Researcher: The target is a NUDIX hydrolase domain-like protein from Mucorales.

Target sequence: EYGLTAREGRANNTVDENGIRQVAGCLPIDPINHRFLLITSTSDKNVWVIPKGGWEQDETVRQAAMRETWEEAGVKGPLTRHIGTFVEKAREGGIRAHHWIYEMEIREVAQRFPEEHKRERRW

Starting nanobody, numbered sequentially: EVQLQASGGGLVQAGGSLRLSCAASRSISDFSQLGWYRQAPGKQRELVASIFLGIAPIYPDSVKGRFAISRDNAENTVYLQMNSLKPEDTAVYYCNTVDFSNEPFWGQGTQVTVSS

Predicted starting complex, target first:
Amino acid sequence: EYGLTAREGRANNTVDENGIRQVAGCLPIDPINHRFLLITSTSDKNVWVIPKGGWEQDETVRQAAMRETWEEAGVKGPLTRHIGTFVEKAREGGIRAHHWIYEMEIREVAQRFPEEHKRERRW
Amino acid sequence: EVQLQASGGGLVQAGGSLRLSCAASRSISDFSQLGWYRQAPGKQRELVASIFLGIAPIYPDSVKGRFAISRDNAENTVYLQMNSLKPEDTAVYYCNTVDFSNEPFWGQGTQVTVSS
């Protein structure tokens, strides 16, 4: 199946020596209107999530966070802080992934963006 | 893989307060998001409060300043304190968790009815 094949490859994804997948994302913040931007989950449009996805080998973790935020939420801006790196546990124990989450100050909100057909933006 | 049981709803007069509880069958520290949503008849379900790890609670403008989400990790429970209730807050309220794989889990709803 498509999802299993794409998630097991290491050609583009950053992993550590133990095969632990690295994920990067952002909480986008509109400092002028004092609000956050969330997006709908592709699996359940009632659920609002932050944009995040895999960190690819040809970029830094900060670049990945900004790229994923652009692709999924259609916003750009500088990262203002590292909120944290969080551990995703595997069902059978151990660590499945690390999630690097940054705060982004929104400077640009695009009318069109890569995943606009899959995602709705929620302020 | 997680059971969520929401409670604390009921009938309350406008201006009143209620506290909703959502008990989880496993540690709530295992989830990247905890939240409350509501759905009035004929309307879409909407977010009323969310906690992300490392981030202050998030509220839409319609409830900001009136509602407060919190959690008790020792009791594996998420709360929603609702103050200054208005008739337009009448809805079924649902608690929700999201794991780090973005898999959502929903509790059964609890009815909140605000009378004038």
């Amino acid at each position: 199946e498509y999802g299993l094949t794409a998630r097991e490859g290491r050609a583009n994804n950053t992993v550590d020596e133990n095969g632990i997948r690295q994920v990067a994302g952002c909480l986008p913040i509109d400092p002028i209107n004092h609000r956050f931007l969330l997006i709908t989950s592709t699996s359940d449009k009632n659920v609002w999530v932050i944009p995040k996805g895999g960190w690819e080998q040809d970029e830094t973790v900060r670049q990945a966070a900004m790229r994923e935020t652009w692709e999924e939420a259609g916003v750009k801006g500088p990262l203002t802080r590292h909120i944290g790196t969080f551990v995703e546990k595997a069902r059978e124990g151990g660590i499945r992934a690390h999630h690097w989450i940054y705060e982004m100050e929104i400077r640009e909100v695009a009318q069109r963006f890569p995943e606009e057909h899959k995602r709705e933006r929620r302020w | 893989e997680v059971q969520l049981q929401a409670s604390g709803g009921g009938l309350v007069q406008a201006g009143g307060s209620l506290r909703l509880s959502c008990a989880a069958s496993r540690s709530i520290s295992d989830f990247s998001q905890l939240g409350w949503y509501r759905q009035a008849p004929g309307k879409q379900r909407e977010l009323v409060a969310s906690i992300f790890l490392g981030i202050a609670p998030i509220y839409p403008d319609s409830v900001k300043g009136r509602f407060a989400i919190s959690r008790d990790n020792a009791e594996n429970t998420v709360y929603l304190q609702m103050n200054s209730l208005k008739p337009e807050d009448t809805a079924v309220y649902y608690c929700n968790t999201v794991d780090f794989s973005n898999e959502p889990f929903w509790g059964q709803g609890t009815q909140v009815t605000v009378s004038s």

Modeller: All structures and outcomes here are predicted, not measured, and real binding may differ.

Researcher: What does methionine in place of the binder's Leu53 do?

Modeller: The prediction hardly changes, so leucine stays. Either hydrophobic side chain at this CDR2 position rests against the target's Phe86.

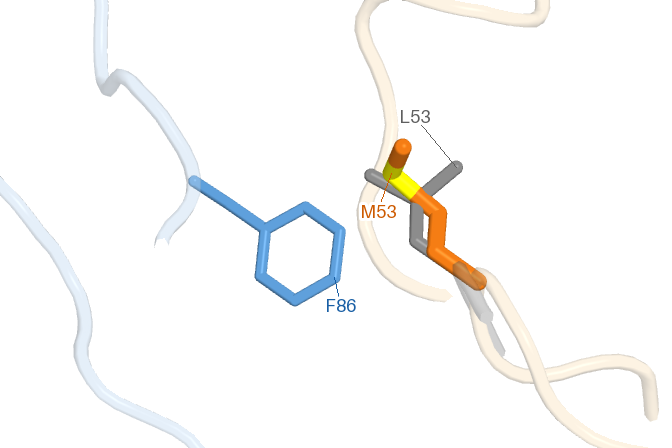
Methionine (orange) in place of Leu53 (gray), with target Phe86 (blue). The close-ups each come from a single predicted structure, whose polar contacts are dashed; only those that persist from model to model count as bonds in the text.

Researcher: And alanine in place of Ile55, also in CDR2?

Modeller: It scores level with the baseline and is not kept. Isoleucine meets the target's Leu27 and Ile83, while alanine only grazes Leu27, suggesting that this packing contributes little.

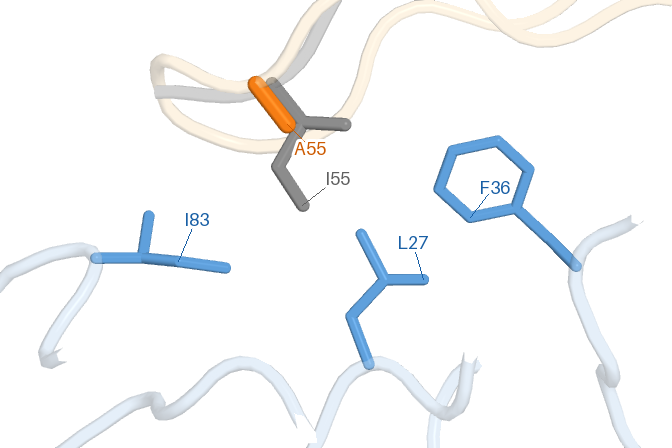
Alanine in place of Ile55, with target Leu27, Phe36 and Ile83.

Researcher: What about asparagine in place of Asp30 in CDR1, with leucines in place of Ser101 and Pro104 in CDR3?

Modeller: That candidate is a far poorer predicted binder, with no reliable placement on the target. In the baseline, Asp30 forms a salt bridge with target Lys89, Ser101 hydrogen-bonds to target Glu88 and Arg96, and Pro104 lies against target Asp44 and Val47. Losing polar partners may matter, but no single edit can be blamed.

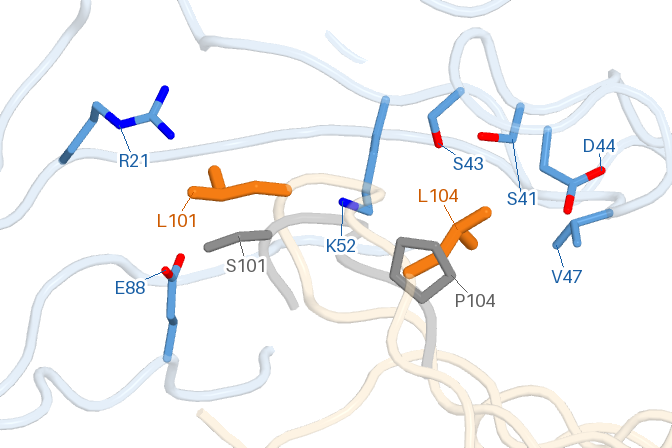
Leucines in place of Ser101 and Pro104, with target Arg21, Asp44, Val47, Lys52 and Glu88.

Researcher: Suppose CDR2 takes leucine in place of Phe52, phenylalanine in place of Ala56 and valine in place of Ile58?

Modeller: This comes out ahead in the prediction and becomes the baseline. Phe52 contacts target Leu38 and Ile50, whereas Leu52 contacts Leu27, Phe36 and Leu38. Ala56 has no steady partner, but Phe56 reaches target Leu27, Phe36 and Ile83, and Val58 keeps isoleucine's contact with Phe36.

The binder's Leu53 also gains target Ile83 and Ile101, while its Gln33, Tyr37 and Ile55 lose some packing. Fuller coverage of these hydrophobic strand residues plausibly helps, though the credit belongs to the edits jointly.

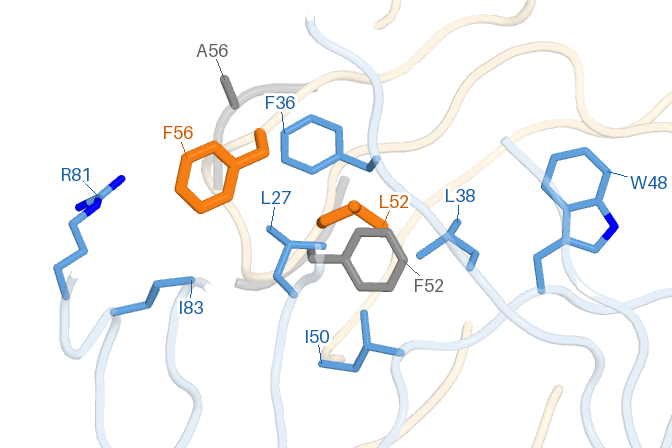
Leucine in place of Phe52 and phenylalanine in place of Ala56, with target Leu27, Phe36, Leu38, Ile50 and Ile83.

Researcher: How does aspartate in place of Asn102 in CDR3 fare?

Modeller: The calculation has no real preference, so asparagine remains. Aspartate keeps the contact with target Val49 and adds a salt bridge to Lys52, without evident benefit.

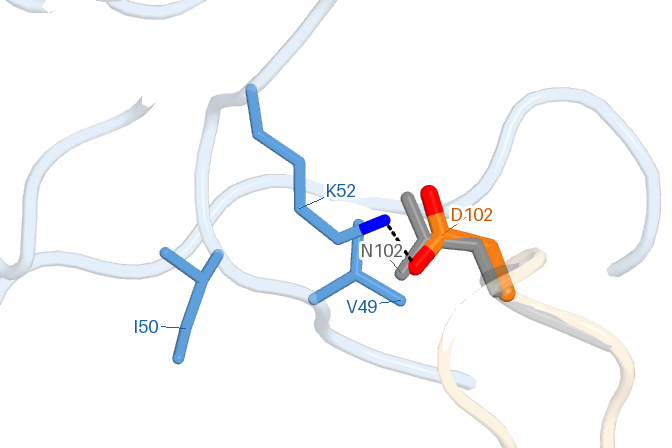
Aspartate in place of Asn102, with target Val49, Ile50 and Lys52.

Researcher: And methionine in place of Leu53 on this baseline?

Modeller: It scores about the same and is left out. Methionine keeps target Phe86 and Ile101 and exchanges Ile83 for Ile50, apparently an even trade.

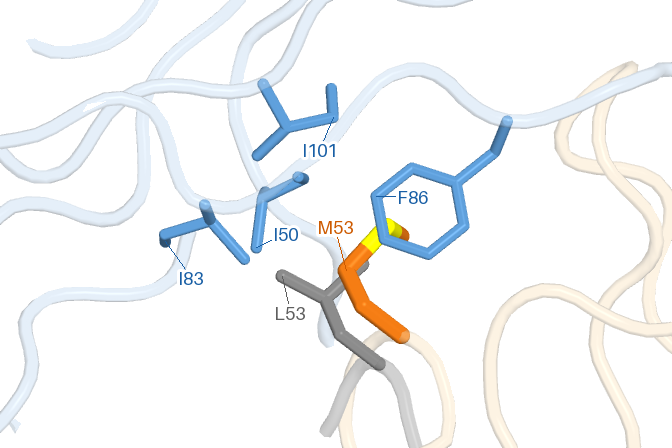
Methionine in place of Leu53, with target Ile50, Ile83, Phe86 and Ile101.

Researcher: What happens with alanine in place of Leu52?

Modeller: It is predicted to bind more tightly, and Ala52 joins the baseline. Leucine sits against target Leu27, Phe36 and Leu38, while alanine merely brushes Leu27 and Ile50. However, the binder's Leu53 now reaches target Leu27, and its Phe56 reaches target Arg81. A small side chain may let these neighbours settle better.

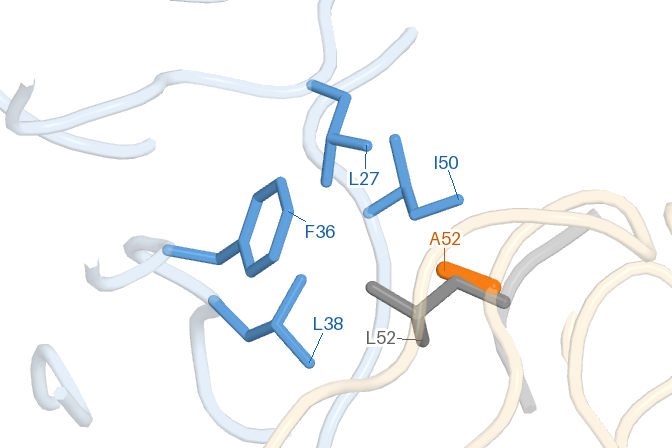
Alanine in place of Leu52, with target Leu27, Phe36, Leu38 and Ile50.

Researcher: With Ala52 present, what does methionine in place of Leu53 do?

Modeller: It falls far behind in the prediction. Leucine spans target Leu27, Ile50, Ile83, Phe86 and Ile101, and methionine misses Leu27 and Ile83. Since methionine is tolerated beside a larger residue 52, leucine's branched shape seems to matter more once that neighbour shrinks.

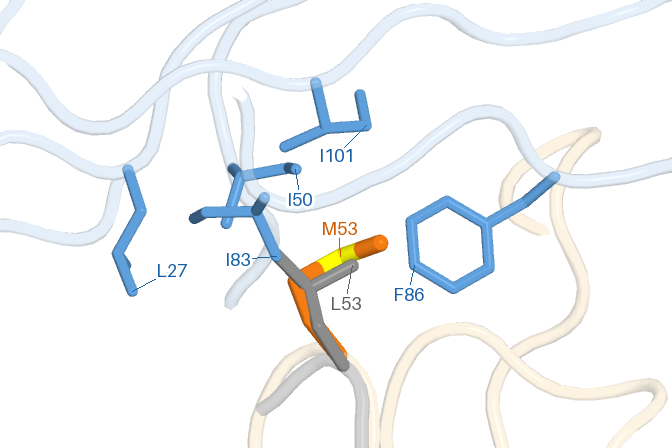
Methionine in place of Leu53, with target Leu27, Ile50, Ile83, Phe86 and Ile101.

Researcher: How about lysine in place of Pro57 in CDR2?

Modeller: The calculation disfavors it. Both residues only skim target Phe36, but the binder's Leu53 loses target Leu27. Proline's rigid ring may help shape the loop.

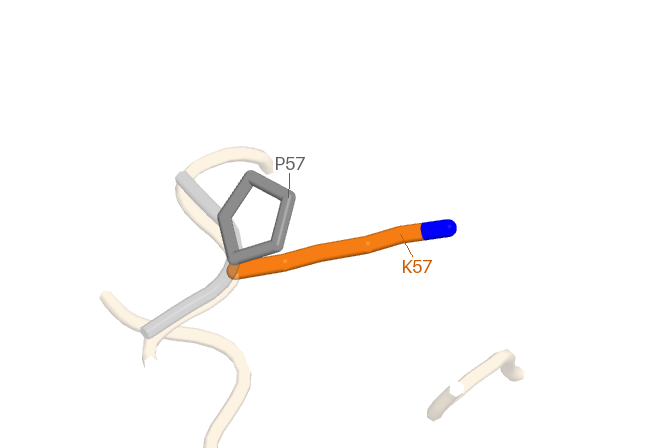
Lysine in place of Pro57, with no target residue near enough to show.

Researcher: And isoleucine in place of Gln33 in CDR1?

Modeller: That scores below the baseline. Isoleucine gains packing against target Leu38, Val49 and Ile50 but cannot make glutamine's hydrogen bond to the backbone of target Trp48. That bond appears worth more than the added hydrophobic contact.

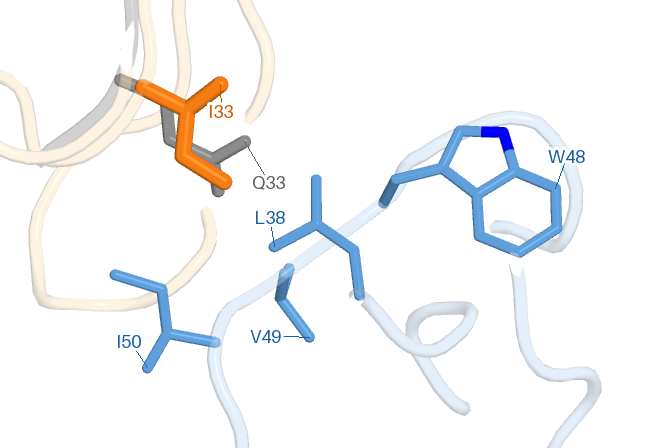
Isoleucine in place of Gln33, with target Leu38, Trp48, Val49 and Ile50.

Researcher: What of glycine in place of Asp30, glutamate in place of Phe56 and alanine in place of Pro104?

Modeller: The combination is strongly disfavored by the calculation, and its position on the target is uncertain. It removes the charge that pairs with target Lys89 and the proline against target Val47. It also puts an acid where phenylalanine covers target Leu27, Phe36, Arg81 and Ile83. Burying charge on that mostly hydrophobic patch could be costly, but the effects cannot be separated.

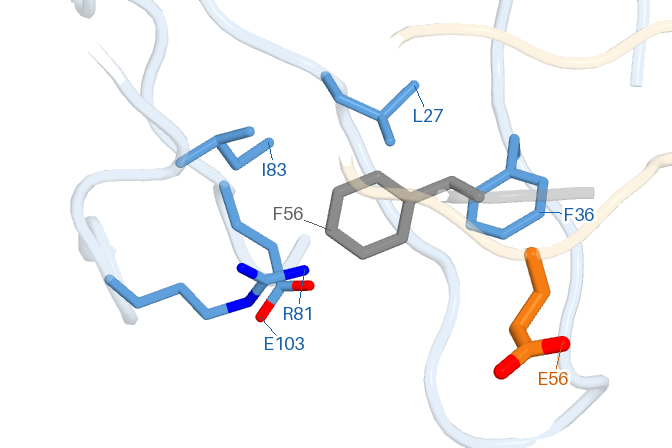
Glutamate in place of Phe56, with target Leu27, Phe36, Arg81, Ile83 and Glu103.

Researcher: And glycine in place of Pro57, threonine in place of Phe100 and aspartate in place of Asn102?

Modeller: This candidate scores far below the baseline and yields no dependable complex. In the baseline's CDR3, Phe100 nestles against target Phe86, Glu88 and His99, with a backbone hydrogen bond to Lys52, while Asn102 touches target Val49. Losing the aromatic ring or loosening CDR2 with glycine might contribute, though neither is isolated here.

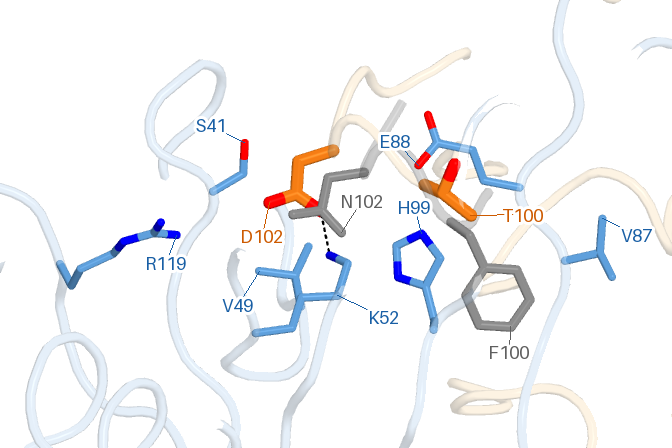
Threonine in place of Phe100 and aspartate in place of Asn102, with target Val49, Lys52, Glu88 and His99.

Researcher: What does threonine in place of Pro57 do?

Modeller: It gives a poorer predicted binder. Contact with target Phe36 stays marginal and, as with lysine, the binder's Leu53 loses target Leu27. Despite some new contacts elsewhere, this again suggests that proline supports the loop.

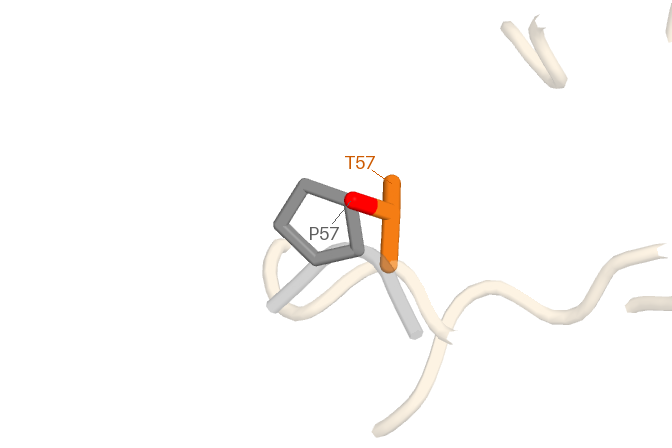
Threonine in place of Pro57, with no target residue near enough to show.

Researcher: How does tryptophan in place of Phe100 fare?

Modeller: It is predicted to bind more weakly. Tryptophan retains phenylalanine's contacts and adds target Ile101, so the contacts do not explain the decline. The larger ring may fit less comfortably.

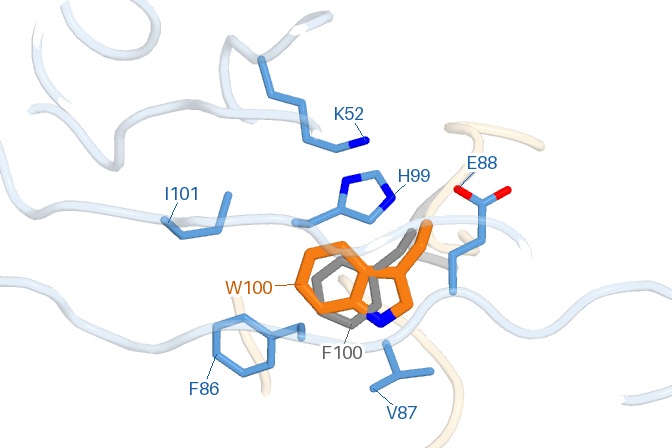
Tryptophan in place of Phe100, with target Lys52, Phe86, Glu88, His99 and Ile101.

Researcher: And aspartate in place of Ser32 in CDR1?

Modeller: It comes out behind in the prediction. Serine lightly touches target Ile50, and aspartate also approaches Lys52 without forming a salt bridge. Perhaps its charge loses water without gaining a partner.

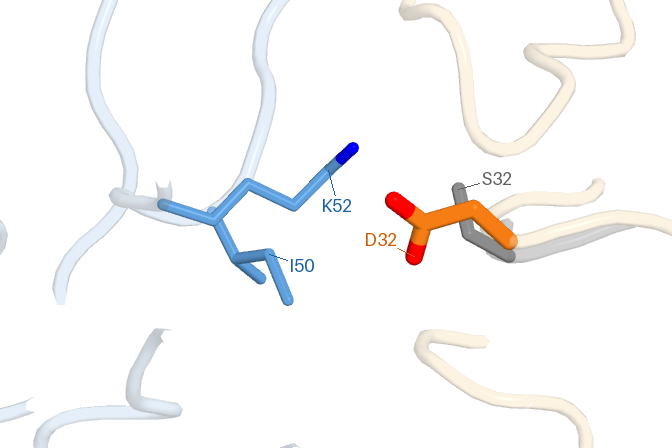
Aspartate in place of Ser32, with target Ile50 and Lys52.

Researcher: What about aspartate in place of Asn102, alone on the present baseline?

Modeller: The calculation favors it, and it is carried forward. Packing against target Val49 persists, and the negative charge pairs with target Lys52. The binder's Val58 also gains target Trp48, while its Phe56 loses target Arg81. The salt bridge probably helps, but it also forms without benefit in the Leu52 design, so its value seems to depend on the surrounding interface.

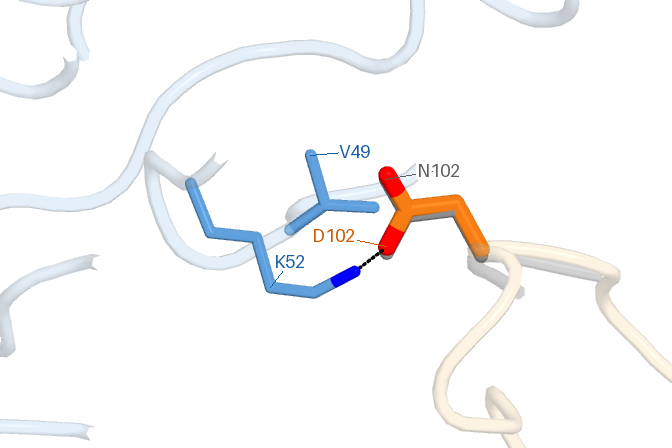
Aspartate in place of Asn102, with target Val49 and Lys52.

Researcher: And isoleucine in place of Leu53?

Modeller: Predicted binding is much weaker. Isoleucine keeps target Ile83 and Ile101 but loses Leu27, Ile50 and Phe86. It branches closer to the backbone than leucine, so shape, beyond hydrophobicity, is the likely issue.

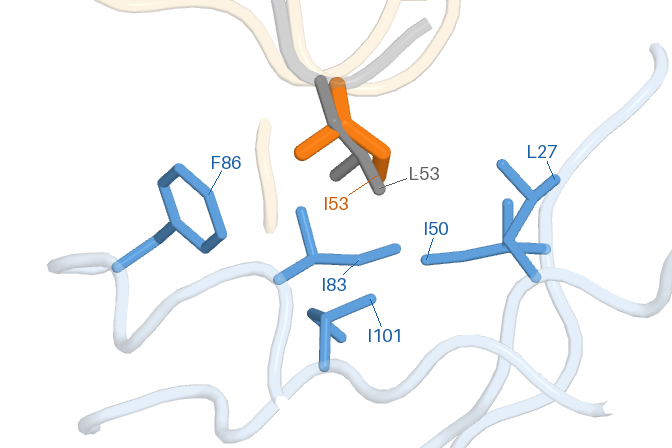
Isoleucine in place of Leu53, with target Leu27, Ile50, Ile83, Phe86 and Ile101.

Researcher: What happens with tyrosine in place of Phe100?

Modeller: The two are roughly tied in the prediction, so phenylalanine stays. Tyrosine preserves the backbone bond to target Lys52 and the packing against Phe86, Glu88 and His99. Its hydroxyl appears to add little.

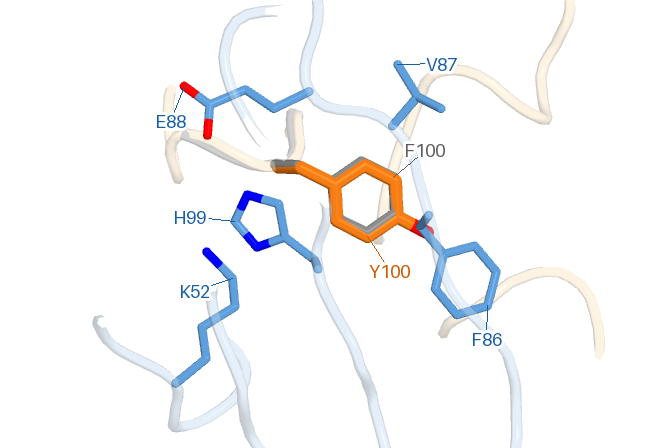
Tyrosine in place of Phe100, with target Lys52, Phe86, Glu88 and His99.

Researcher: How about isoleucine in place of Arg26 in CDR1, arginine in place of Gln33 and valine in place of Phe100?

Modeller: That candidate lands far behind in the prediction, with no trustworthy binding arrangement. Arg26 only grazes target Lys89 in the baseline, whereas Gln33 bonds to target Trp48 and Phe100 lies against target Phe86, Glu88 and His99. Disrupting those firmer contacts is a plausible cause, though the edits act together.

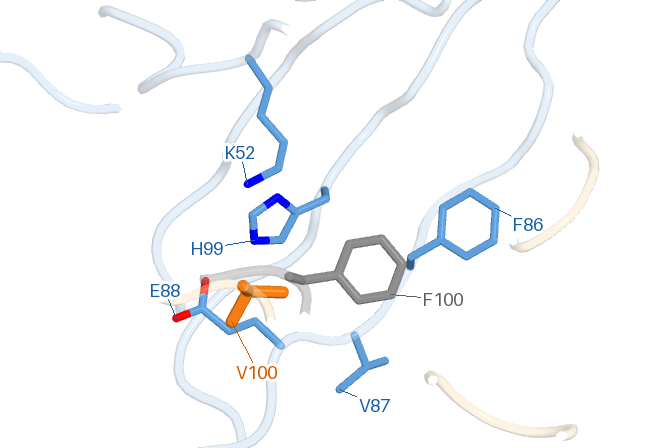
Valine in place of Phe100, laid onto the baseline's pose, with target Lys52, Phe86, Glu88 and His99.

Researcher: Which design is best overall?

Modeller: It has alanine in place of Phe52, phenylalanine in place of Ala56, valine in place of Ile58 and aspartate in place of Asn102. It is a far better predicted binder than the start, with a confidently modelled interface.

Final sequence: EVQLQASGGGLVQAGGSLRLSCAASRSISDFSQLGWYRQAPGKQRELVASIALGIFPVYPDSVKGRFAISRDNAENTVYLQMNSLKPEDTAVYYCNTVDFSDEPFWGQGTQVTVSS

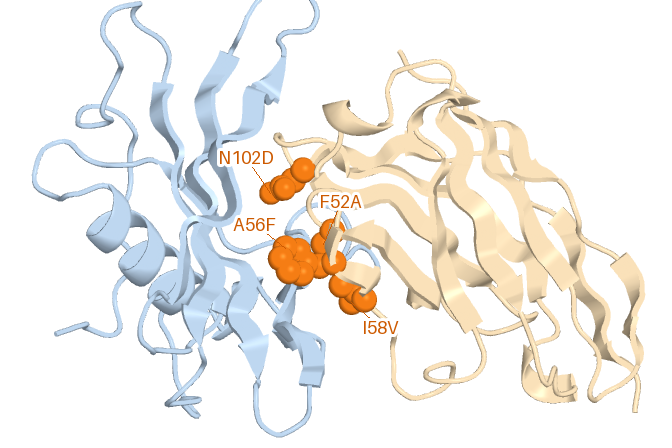
The final complex, with the target pale blue, the binder pale orange and side chains that differ from the start as orange spheres.

Researcher: What does this target want from a binder?

Modeller: The predictions favor a well-fitted hydrophobic CDR2 against the target's strands. Leucine at binder position 53 spans target Leu27, Ile50, Ile83, Phe86 and Ile101, with a small alanine beside it at 52. The binder's Phe56 and Val58, introduced together, extend the coverage over target Phe36 and Trp48.

In CDR3, they favor phenylalanine or tyrosine at 100 and, in this setting, aspartate at 102 facing target Lys52. The binder's Gln33 and framework Tyr37 hydrogen-bond to the backbone of target Trp48, and its Asp30 pairs with target Lys89, although neither Tyr37 nor Asp30 is tested alone.

The predictions disfavor methionine or isoleucine at 53 beside Ala52, lysine or threonine at 57, isoleucine at 33, aspartate at 32 and tryptophan at 100. They strongly disfavor the combinations that strip the aromatic ring from 56 or 100. Side-chain shape and well-placed polar partners appear to matter more than simply adding contact.